Interviewer: The target is a peptidoglycan-binding domain-containing protein from Pseudomonadota: MALACSRFSSNAQVLAAASNNPPLKQGAQGEGVRVLQLALIDLGFSMPASTGAGGSLPDGIFGSETARVVSDFQRMSGLAADGEAGTETLTQLDRSIAALSEAAAQAEPLPVRK

The starting nanobody, numbered sequentially along its chain, is: QVQLQESGGGLVQPGGSLRLSCAASGDISRFNAMGWYRQSPGKQRELVATIYRRAGTYHVYSVKGRFTISRENAKNAWYLQMNSLKPEDTGVYYCHAFEPGQENSWGQGTQVTVSS

Here is the predicted structure of the unmutated complex.
């Protein structure tokens, strides 16, 4: 698979979205959406509506906040800012998380997922 | 609005080196990404390298191993060290910054010309 990070390559919903089949977009739900939301939080984006009260974990619901944050990430990355996480967006997100993990040397996403 | 100013461009022979600098008018610790793009005549602006808030770096394949992005938070600046320059690296180099909820910030560009 073209995705380097195991949290992405091990999730069927994320793999499907990376092939635009279908992309993750407003209305989507599930663990793949949660994986996307966690990755965006790791990159420093704020998602208070999607993390809910009493928890730091995202809700796995692709709502308007998630669409806005995806659009922000797309603009940050020089991609078309449509607010949907498909092939180009997930490929760039995978690169960004991998770069972060390499710099930190103790990437929290890998140990947490196991 | 954050203002960005590039410096360090110029004319250099193939195999040579240049160091680009980007000075920001404000505190760069609030940016999620700081980077460099380039534009050759008749082409679209393309990403060259990015440094993220948490210090991770990404370089596009064509420059990996030759270019290195770095930053100095205390000086509100980031840099692109360009080694082993090739004629295809010729273009206008723009520094770039992104803060969530804002549009991308761009410098005005600095010319890099690699020719014998």
């Amino acid at each position: 698979m073209a995705l380097a990070c195991s949290r992405f390559s091990s999730n069927a919903q994320v793999l499907a979205a990376a092939s635009n089949n279908p992309p993750l977009k407003q209305g989507a739900q599930g663990e793949g959406v949660r994986v996307l939301q966690l990755a965006l939080i790791d990159l420093g984006f704020s998602m208070p509506a999607s993390t809910g009260a009493g928890g730091s974990l995202p809700d796995g619901i692709f709502g308007s906040e998630t669409a806005r944050v995806v659009s922000d990430f797309q603009r940050m990355s020089g991609l078309a800012a449509d607010g949907e996480a498909g092939t180009e967006t997930l490929t760039q997100l995978d690169r960004s998380i991998a770069a972060l993990s390499e710099a930190a040397a103790q990437a929290e996403p890998l140990p947490v997922r196991k | 609005q954050v203002q960005l100013q590039e410096s360090g461009g110029g004319l250099v022979q193939p195999g040579g080196s240049l160091r680009l600098s980007c000075a920001a008018s404000g505190d760069i610790s609030r940016f999620n990404a700081m980077g460099w793009y380039r534009q050759s005549p008749g082409k679209q602006r393309e990403l060259v390298a990015t440094i993220y808030r948490r210090a991770g770096t990404y370089h596009v394949y064509s420059v990996k191993g030759r270019f290195t992005i770095s930053r100095e938070n205390a000086k509100n600046a980031w840099y692109l060290q360009m080694n082993s320059l090739k004629p295809e690296d010729t273009g206008v180099y723009y520094c770039h910054a992104f803060e969530p909820g804002q549009e991308n910030s761009w410098g005005q560009g600095t010319q890099v010309t690699v020719s014998s």

Designer: All structures and binding effects here are computed, not measured.

Interviewer: The first variant changes binder Asn32 to Lys and Thr57 to Ile. Asn32, in CDR1, hydrogen-bonds to the backbone of target Leu43, and Thr57, in CDR2, grazes target Ala99. True or false: this variant binds less well than the starting design.

Designer: True, it is predicted to bind less well, so the start remains the working design. No reliable binding pose emerges, and neither mutation can be blamed individually.

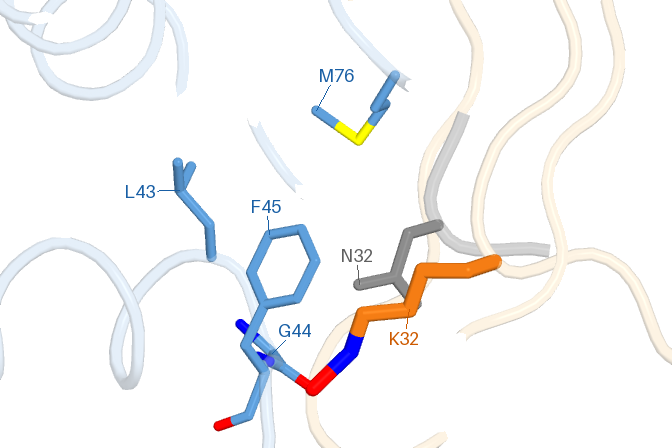
Asn32 to Lys near target Leu43 and Phe45, with the old side chain gray, the new one orange and target residues blue. Here and below, any dashes link polar atoms that lie close in one sampled model; the text counts only contacts that most of the models share.

Interviewer: Binder Arg54, in CDR2, touches target Asp42 and Leu100 and hydrogen-bonds to the Asp42 backbone. Phe98, in CDR3, rests against target Phe45, Asp72, Arg75 and Met76. What do Arg54 to Asn and Phe98 to Tyr do to binding?

Designer: They weaken predicted binding and are dropped. The new contacts are uncertain, but asparagine may lack the reach, or tyrosine's hydroxyl may fit poorly.

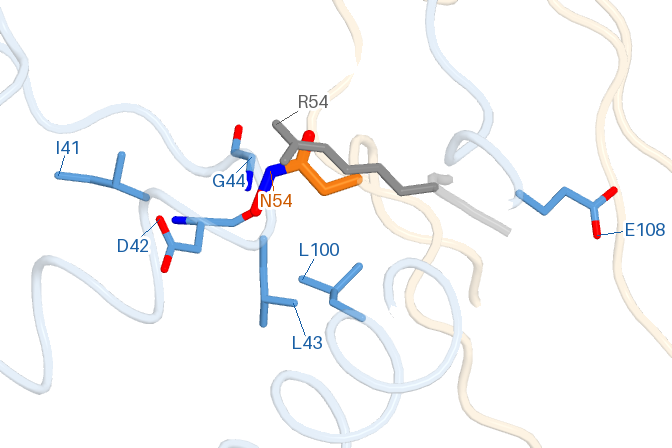
Arg54 to Asn, with target Asp42, Leu43 and Leu100.

Interviewer: Binder Tyr52, in CDR2, lies against target Met76, Ser96 and Leu100, and hydrogen-bonds to that serine. Is Tyr52 to Ala likely to hurt the interaction?

Designer: Yes, it is expected to hurt, so tyrosine stays. The pose is unresolved, but a methyl group presumably replaces neither the ring's packing nor its hydrogen bond.

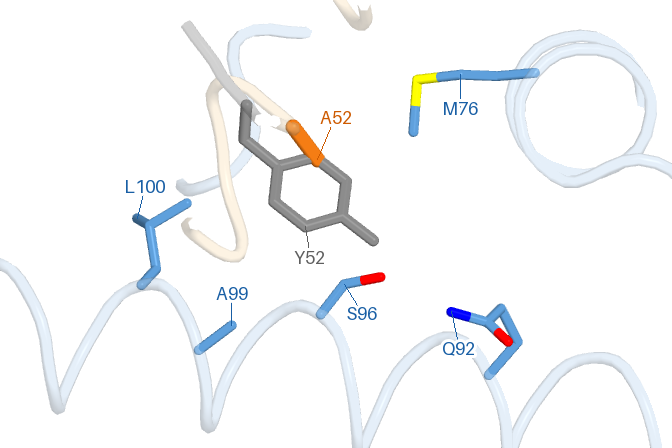
Overlay of Tyr52 to Ala beside target Met76, Ser96 and Leu100.

Interviewer: Binder Ala33, in CDR1, touches target Met76, and the backbone of Gly101, in CDR3, hydrogen-bonds to target Asp72. Do Ala33 to Trp and Gly101 to Asn give better affinity than the working design has?

Designer: No, predicted affinity is poorer, with no dependable pose. Tryptophan may be too bulky there, or the loop may need a backbone shape that glycine adopts more easily.

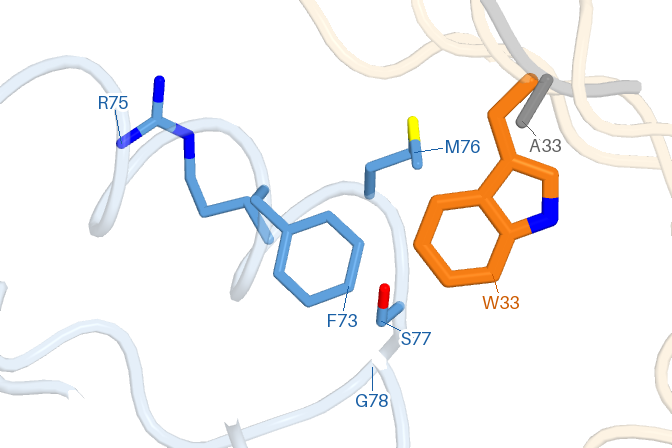
Overlay of Ala33 to Trp near target Arg75 and Met76.

Interviewer: Next are binder Thr57 to Phe and Asn104 to Gln. The threonine skims target Ala99, while the asparagine, in CDR3, hydrogen-bonds to the backbone of target Arg75. Does this variant bind more tightly?

Designer: No, less tightly in the prediction, and its placement is unclear. Glutamine's extra carbon could move the amide out of bonding position, though the added ring could also be responsible.

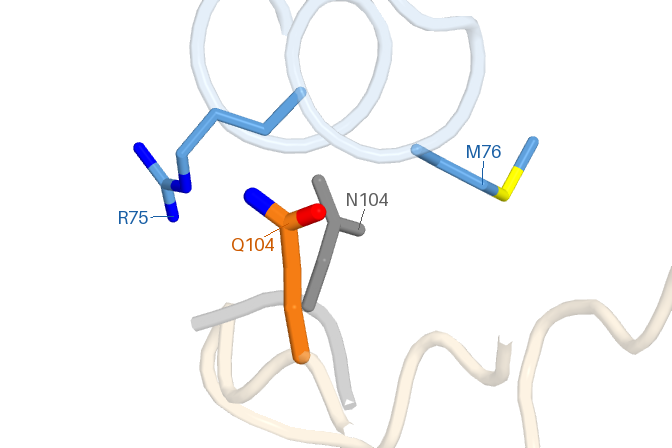
Overlay of Asn104 to Gln beside target Arg75 and Met76.

Interviewer: Take binder Gly101 to Arg and Asn104 to Lys, at the positions hydrogen-bonded to target Asp72 and Arg75 respectively. True or false: binding falls below that of the working design.

Designer: True, computed binding is weaker, and the starting sequence still stands. Without a trustworthy pose, I can only suggest that new positive charges near target Arg75 outweigh any attraction to Asp72.

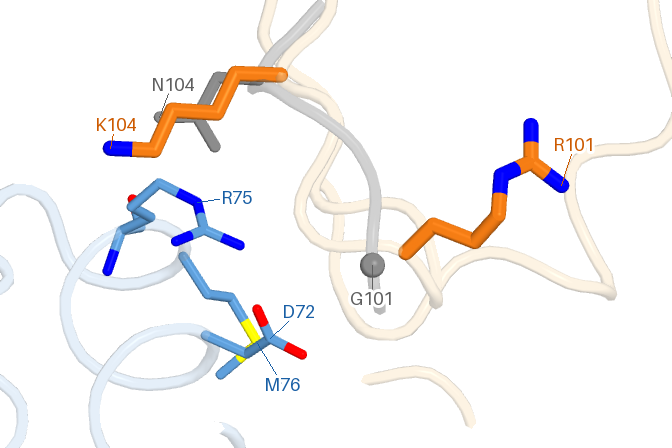
Overlay of Gly101 to Arg and Asn104 to Lys, with target Asp72, Arg75 and Met76.

Interviewer: In the binder's CDR2, Tyr58 leans on target Arg95, and Thr57 brushes target Ala99. What do Thr57 to Ile and Tyr58 to Lys do to binding?

Designer: They strengthen predicted binding, and this becomes the working design. Neither new residue holds a steady target contact, so local contacts don't explain the gain. The pose shifts: binder Tyr52 reaches target Leu43, while target Arg75 gains a hydrogen bond from the backbone of binder Gln102 and packing from binder Glu103. Binder Ala33 leaves target Met76, and binder Arg54 loses its bond to target Asp42. The benefit may come from this reseating, but neither mutation can take sole credit.

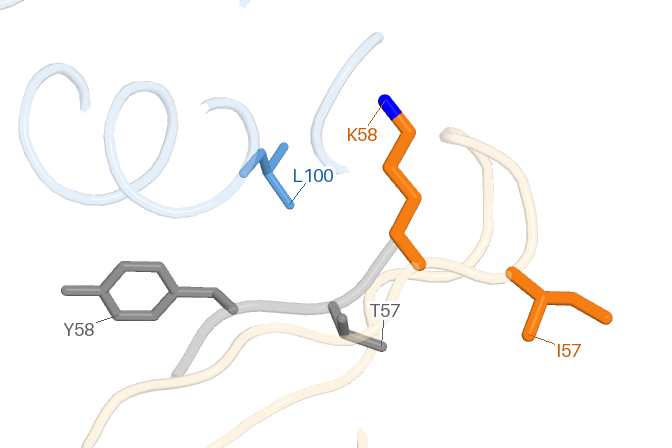
Overlay of Thr57 to Ile and Tyr58 to Lys, with target Leu100.

Interviewer: Binder Pro100, in CDR3, now makes only glancing contact with target Asp72. Is Pro100 to Gly likely to hurt?

Designer: Yes, the predicted loss is large, so proline stays. No clear pose emerges. Proline restricts the backbone whereas glycine frees it, so the proline may help by holding CDR3 in shape.

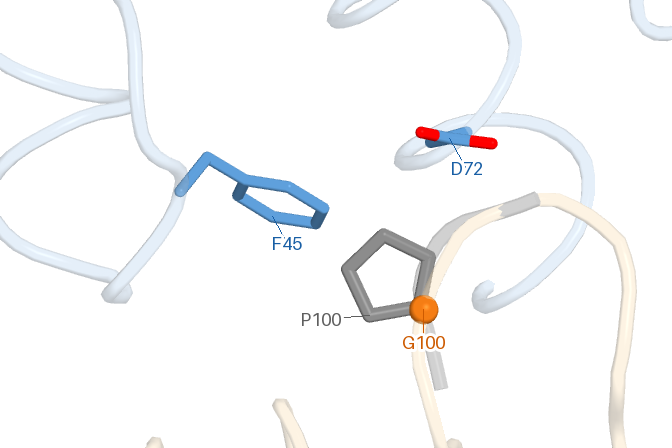
Overlay of Pro100 to Gly near target Phe45 and Asp72.

Interviewer: Binder Tyr52 now sits against target Leu43 and Leu100, and binder Phe98 against target Phe45, Asp72 and Met76. Do Tyr52 to Ser and Phe98 to Val improve affinity?

Designer: No, modelled affinity is far poorer, and the pose is undetermined. Removing both rings probably leaves too little side chain to cover these largely nonpolar patches.

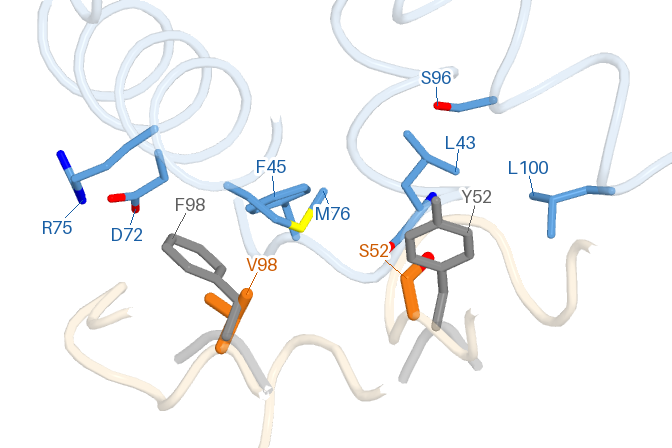
Overlay of Tyr52 to Ser and Phe98 to Val among target Leu43, Phe45, Met76 and Leu100.

Interviewer: With binder Tyr52 to Val alone, the residue facing target Leu43 and Leu100 is hydrophobic. Does that variant bind more tightly than the working design?

Designer: No, it is predicted to bind far less tightly, with no settled pose. Together with the alanine result, this suggests that being nonpolar is insufficient and that tyrosine's reach or flat ring matters.

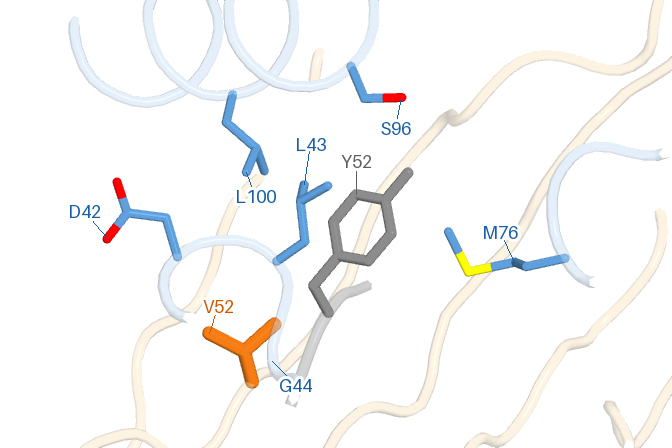
Tyr52 to Val, with target Leu43, Ser96 and Leu100.

Interviewer: Binder Ala55, in CDR2, has no lasting target contact, and binder Gly101 keeps its backbone bond to target Asp72. True or false: Ala55 to Pro with Gly101 to Arg binds less well.

Designer: True, far less well by computation, and both are discarded. The contacts can't be assigned. Every variant replacing Gly101 so far loses ground, but always with a second mutation, and here proline could distort CDR2.

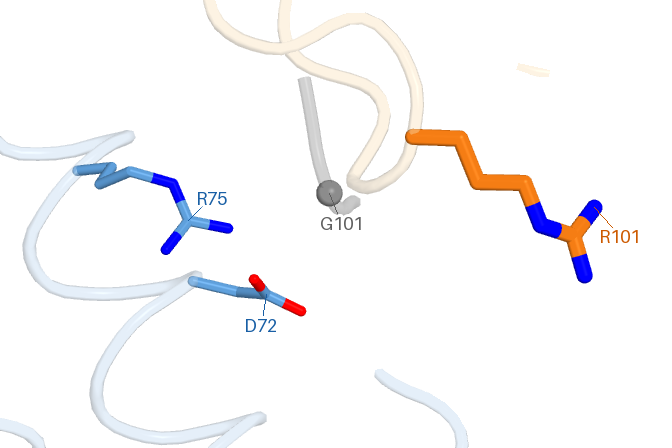
Gly101 to Arg beside target Asp72 and Arg75.

Interviewer: Binder Asn32 hydrogen-bonds to the backbone of target Leu43 and touches target Phe45, while binder Arg54 lies on target Gly44. What do Asn32 to Met and Arg54 to Gly do to binding?

Designer: They strengthen modelled binding, and both enter the working design. Met32 covers target Leu43, Gly44 and Phe45, and Gly54 forms a backbone-to-backbone hydrogen bond with that leucine. As the pose shifts, binder Ala33 and Tyr52 regain target Met76, and Tyr52 recovers its bond to target Ser96 while leaving Leu100. Glycine plausibly lets the backbones approach, while methionine offers a nonpolar surface to the target loop.

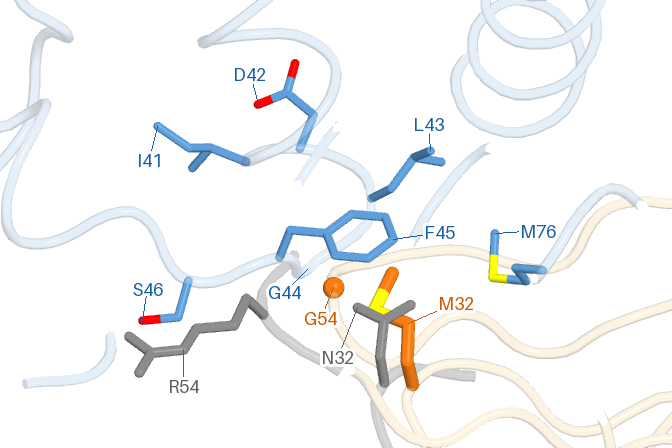
Asn32 to Met and Arg54 to Gly along target Leu43, Gly44 and Phe45.

Interviewer: Binder Gly54 has that backbone bond, and binder Phe98 touches target Asp72, Arg75 and Met76. Are Gly54 to His and Phe98 to Trp likely to hurt?

Designer: Yes, they are expected to hurt severely, and neither is kept. No convincing pose appears. Both add bulk at contact points, so crowding at either is possible.

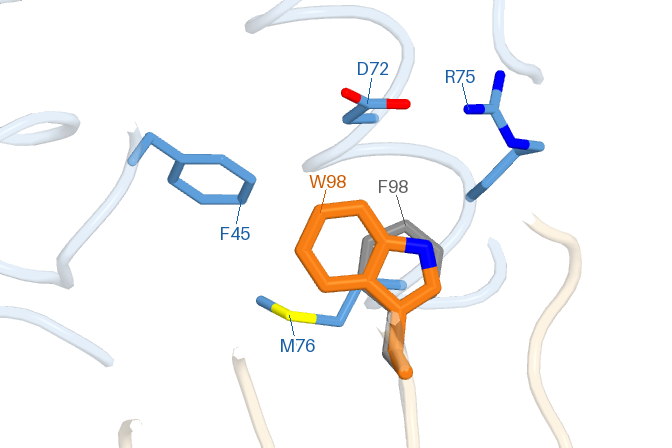
Overlay of Phe98 to Trp among target Phe45, Asp72, Arg75 and Met76.

Interviewer: Binder Gly54 to Arg alone restores the original residue where the backbone now bonds to target Leu43. Does it give better affinity?

Designer: No, predicted affinity is far poorer, so glycine stays. Arginine rests on target Gly44 without the backbone bond. The pose moves, and binder Met32, Ala33 and Tyr52 lose their packing against target Leu43, Met76 and Ser96 respectively. This isolates glycine's value in the working design, probably as the residue that permits a close fit.

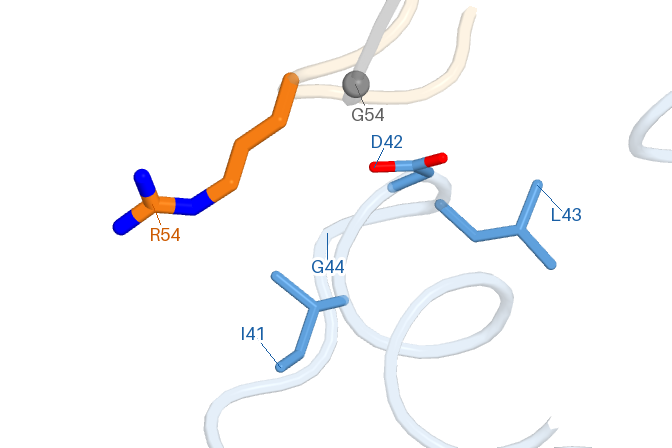
Gly54 to Arg beside target Asp42, Leu43 and Gly44.

Interviewer: Binder Met32 spans target Leu43, Gly44 and Phe45. Does the Met32 to Val variant bind more tightly?

Designer: Yes, more tightly in the prediction, and it becomes the working design. Valine keeps target Gly44 and Phe45 but gives up Leu43. The pose adjusts, with binder Arg53 gaining a backbone-to-backbone bond to target Leu43 and binder Pro100 meeting target Phe45. A shorter nonpolar side chain seems to let the neighboring loops settle closer.

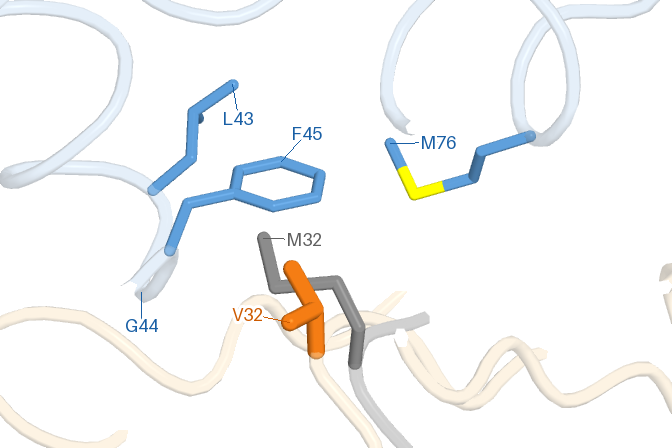
Met32 to Val, with target Leu43, Gly44 and Phe45.

Interviewer: Binder Lys58 only just reaches target Leu100. True or false: with Lys58 to Arg, the nanobody no longer binds as well.

Designer: False, it is predicted to bind about as well, and lysine stays. The pose shifts, and the arginine sits near the like charge of target Arg95. Any repulsion there appears to be small or offset.

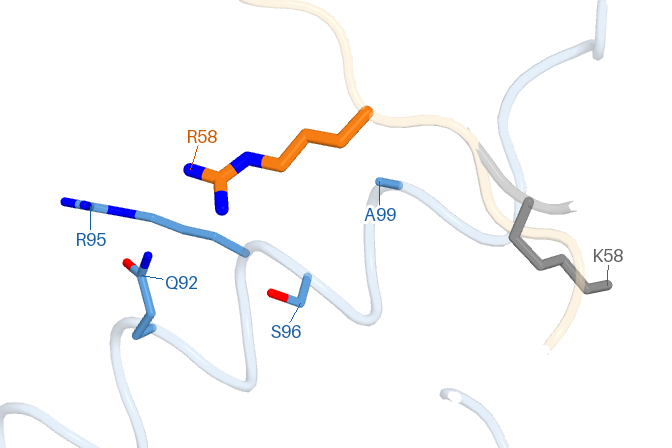
Overlay of Lys58 to Arg near target Arg95, Ser96 and Ala99.

Interviewer: Binder Pro100 presses against target Phe45, and binder Glu103 against target Arg75. What do Pro100 to Arg and Glu103 to Thr do to binding?

Designer: They greatly weaken computed binding and are not adopted. The pose is uncertain, but losing proline's rigidity and packing, or the negative charge beside target Arg75, could account for it.

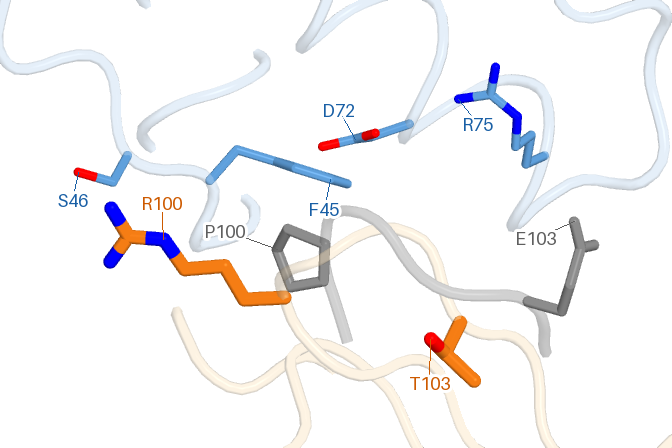
Pro100 to Arg and Glu103 to Thr, with target Phe45, Asp72 and Arg75.

Interviewer: Which design is best overall?

Designer: The one carrying Asn32 to Val, Arg54 to Gly, Thr57 to Ile and Tyr58 to Lys. It is predicted to bind far better than the start, with a confidently modelled interface. Its sequence is: QVQLQESGGGLVQPGGSLRLSCAASGDISRFVAMGWYRQSPGKQRELVATIYRGAGIKHVYSVKGRFTISRENAKNAWYLQMNSLKPEDTGVYYCHAFEPGQENSWGQGTQVTVSS

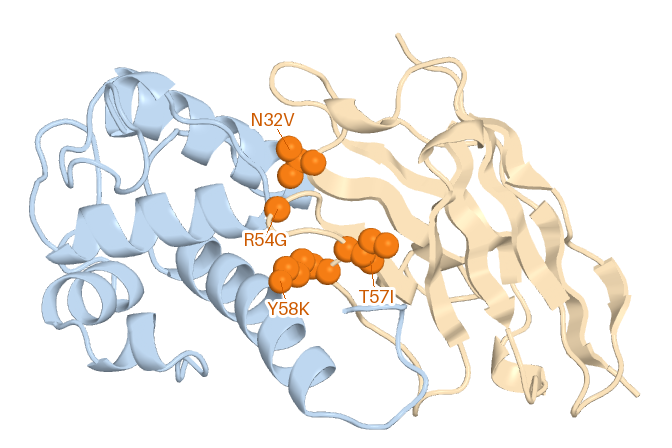
The final complex, with the target pale blue, the binder pale orange and side chains that differ from the start as orange spheres.

Interviewer: What does this target want from a binder?

Designer: The predictions favor a close backbone fit where a target helix ends at Leu43 and runs into the Gly44 and Phe45 loop. That means a compact nonpolar valine at binder position 32 and glycine at 54. Binder Arg53 and Gly54 bond backbone to backbone with target Leu43, and Arg53 also bonds to the backbone of target Gly44.

They also favor two aromatic anchors. Binder Tyr52 fits against target Leu43, Ser96 and Leu100 and hydrogen-bonds to the serine. Binder Phe98 sits among target Phe45, Asp72, Arg75 and Met76, though it is never mutated alone.

Further along CDR3, they favor keeping the binder's rigid Pro100 against target Phe45 and the Gly101 backbone bonded to target Asp72. Binder Gln102, Glu103 and Asn104 gather around target Arg75, with the asparagine bonding to the target backbone there and at Met76. Binder position 58 accepts lysine or arginine about equally.

The predictions argue most clearly against shrinking binder Tyr52, loosening Pro100 or returning arginine to position 54. Paired mutations suggest, less firmly, avoiding bulk at binder positions 33 and 101 and leaving Phe98 and Asn104 unchanged.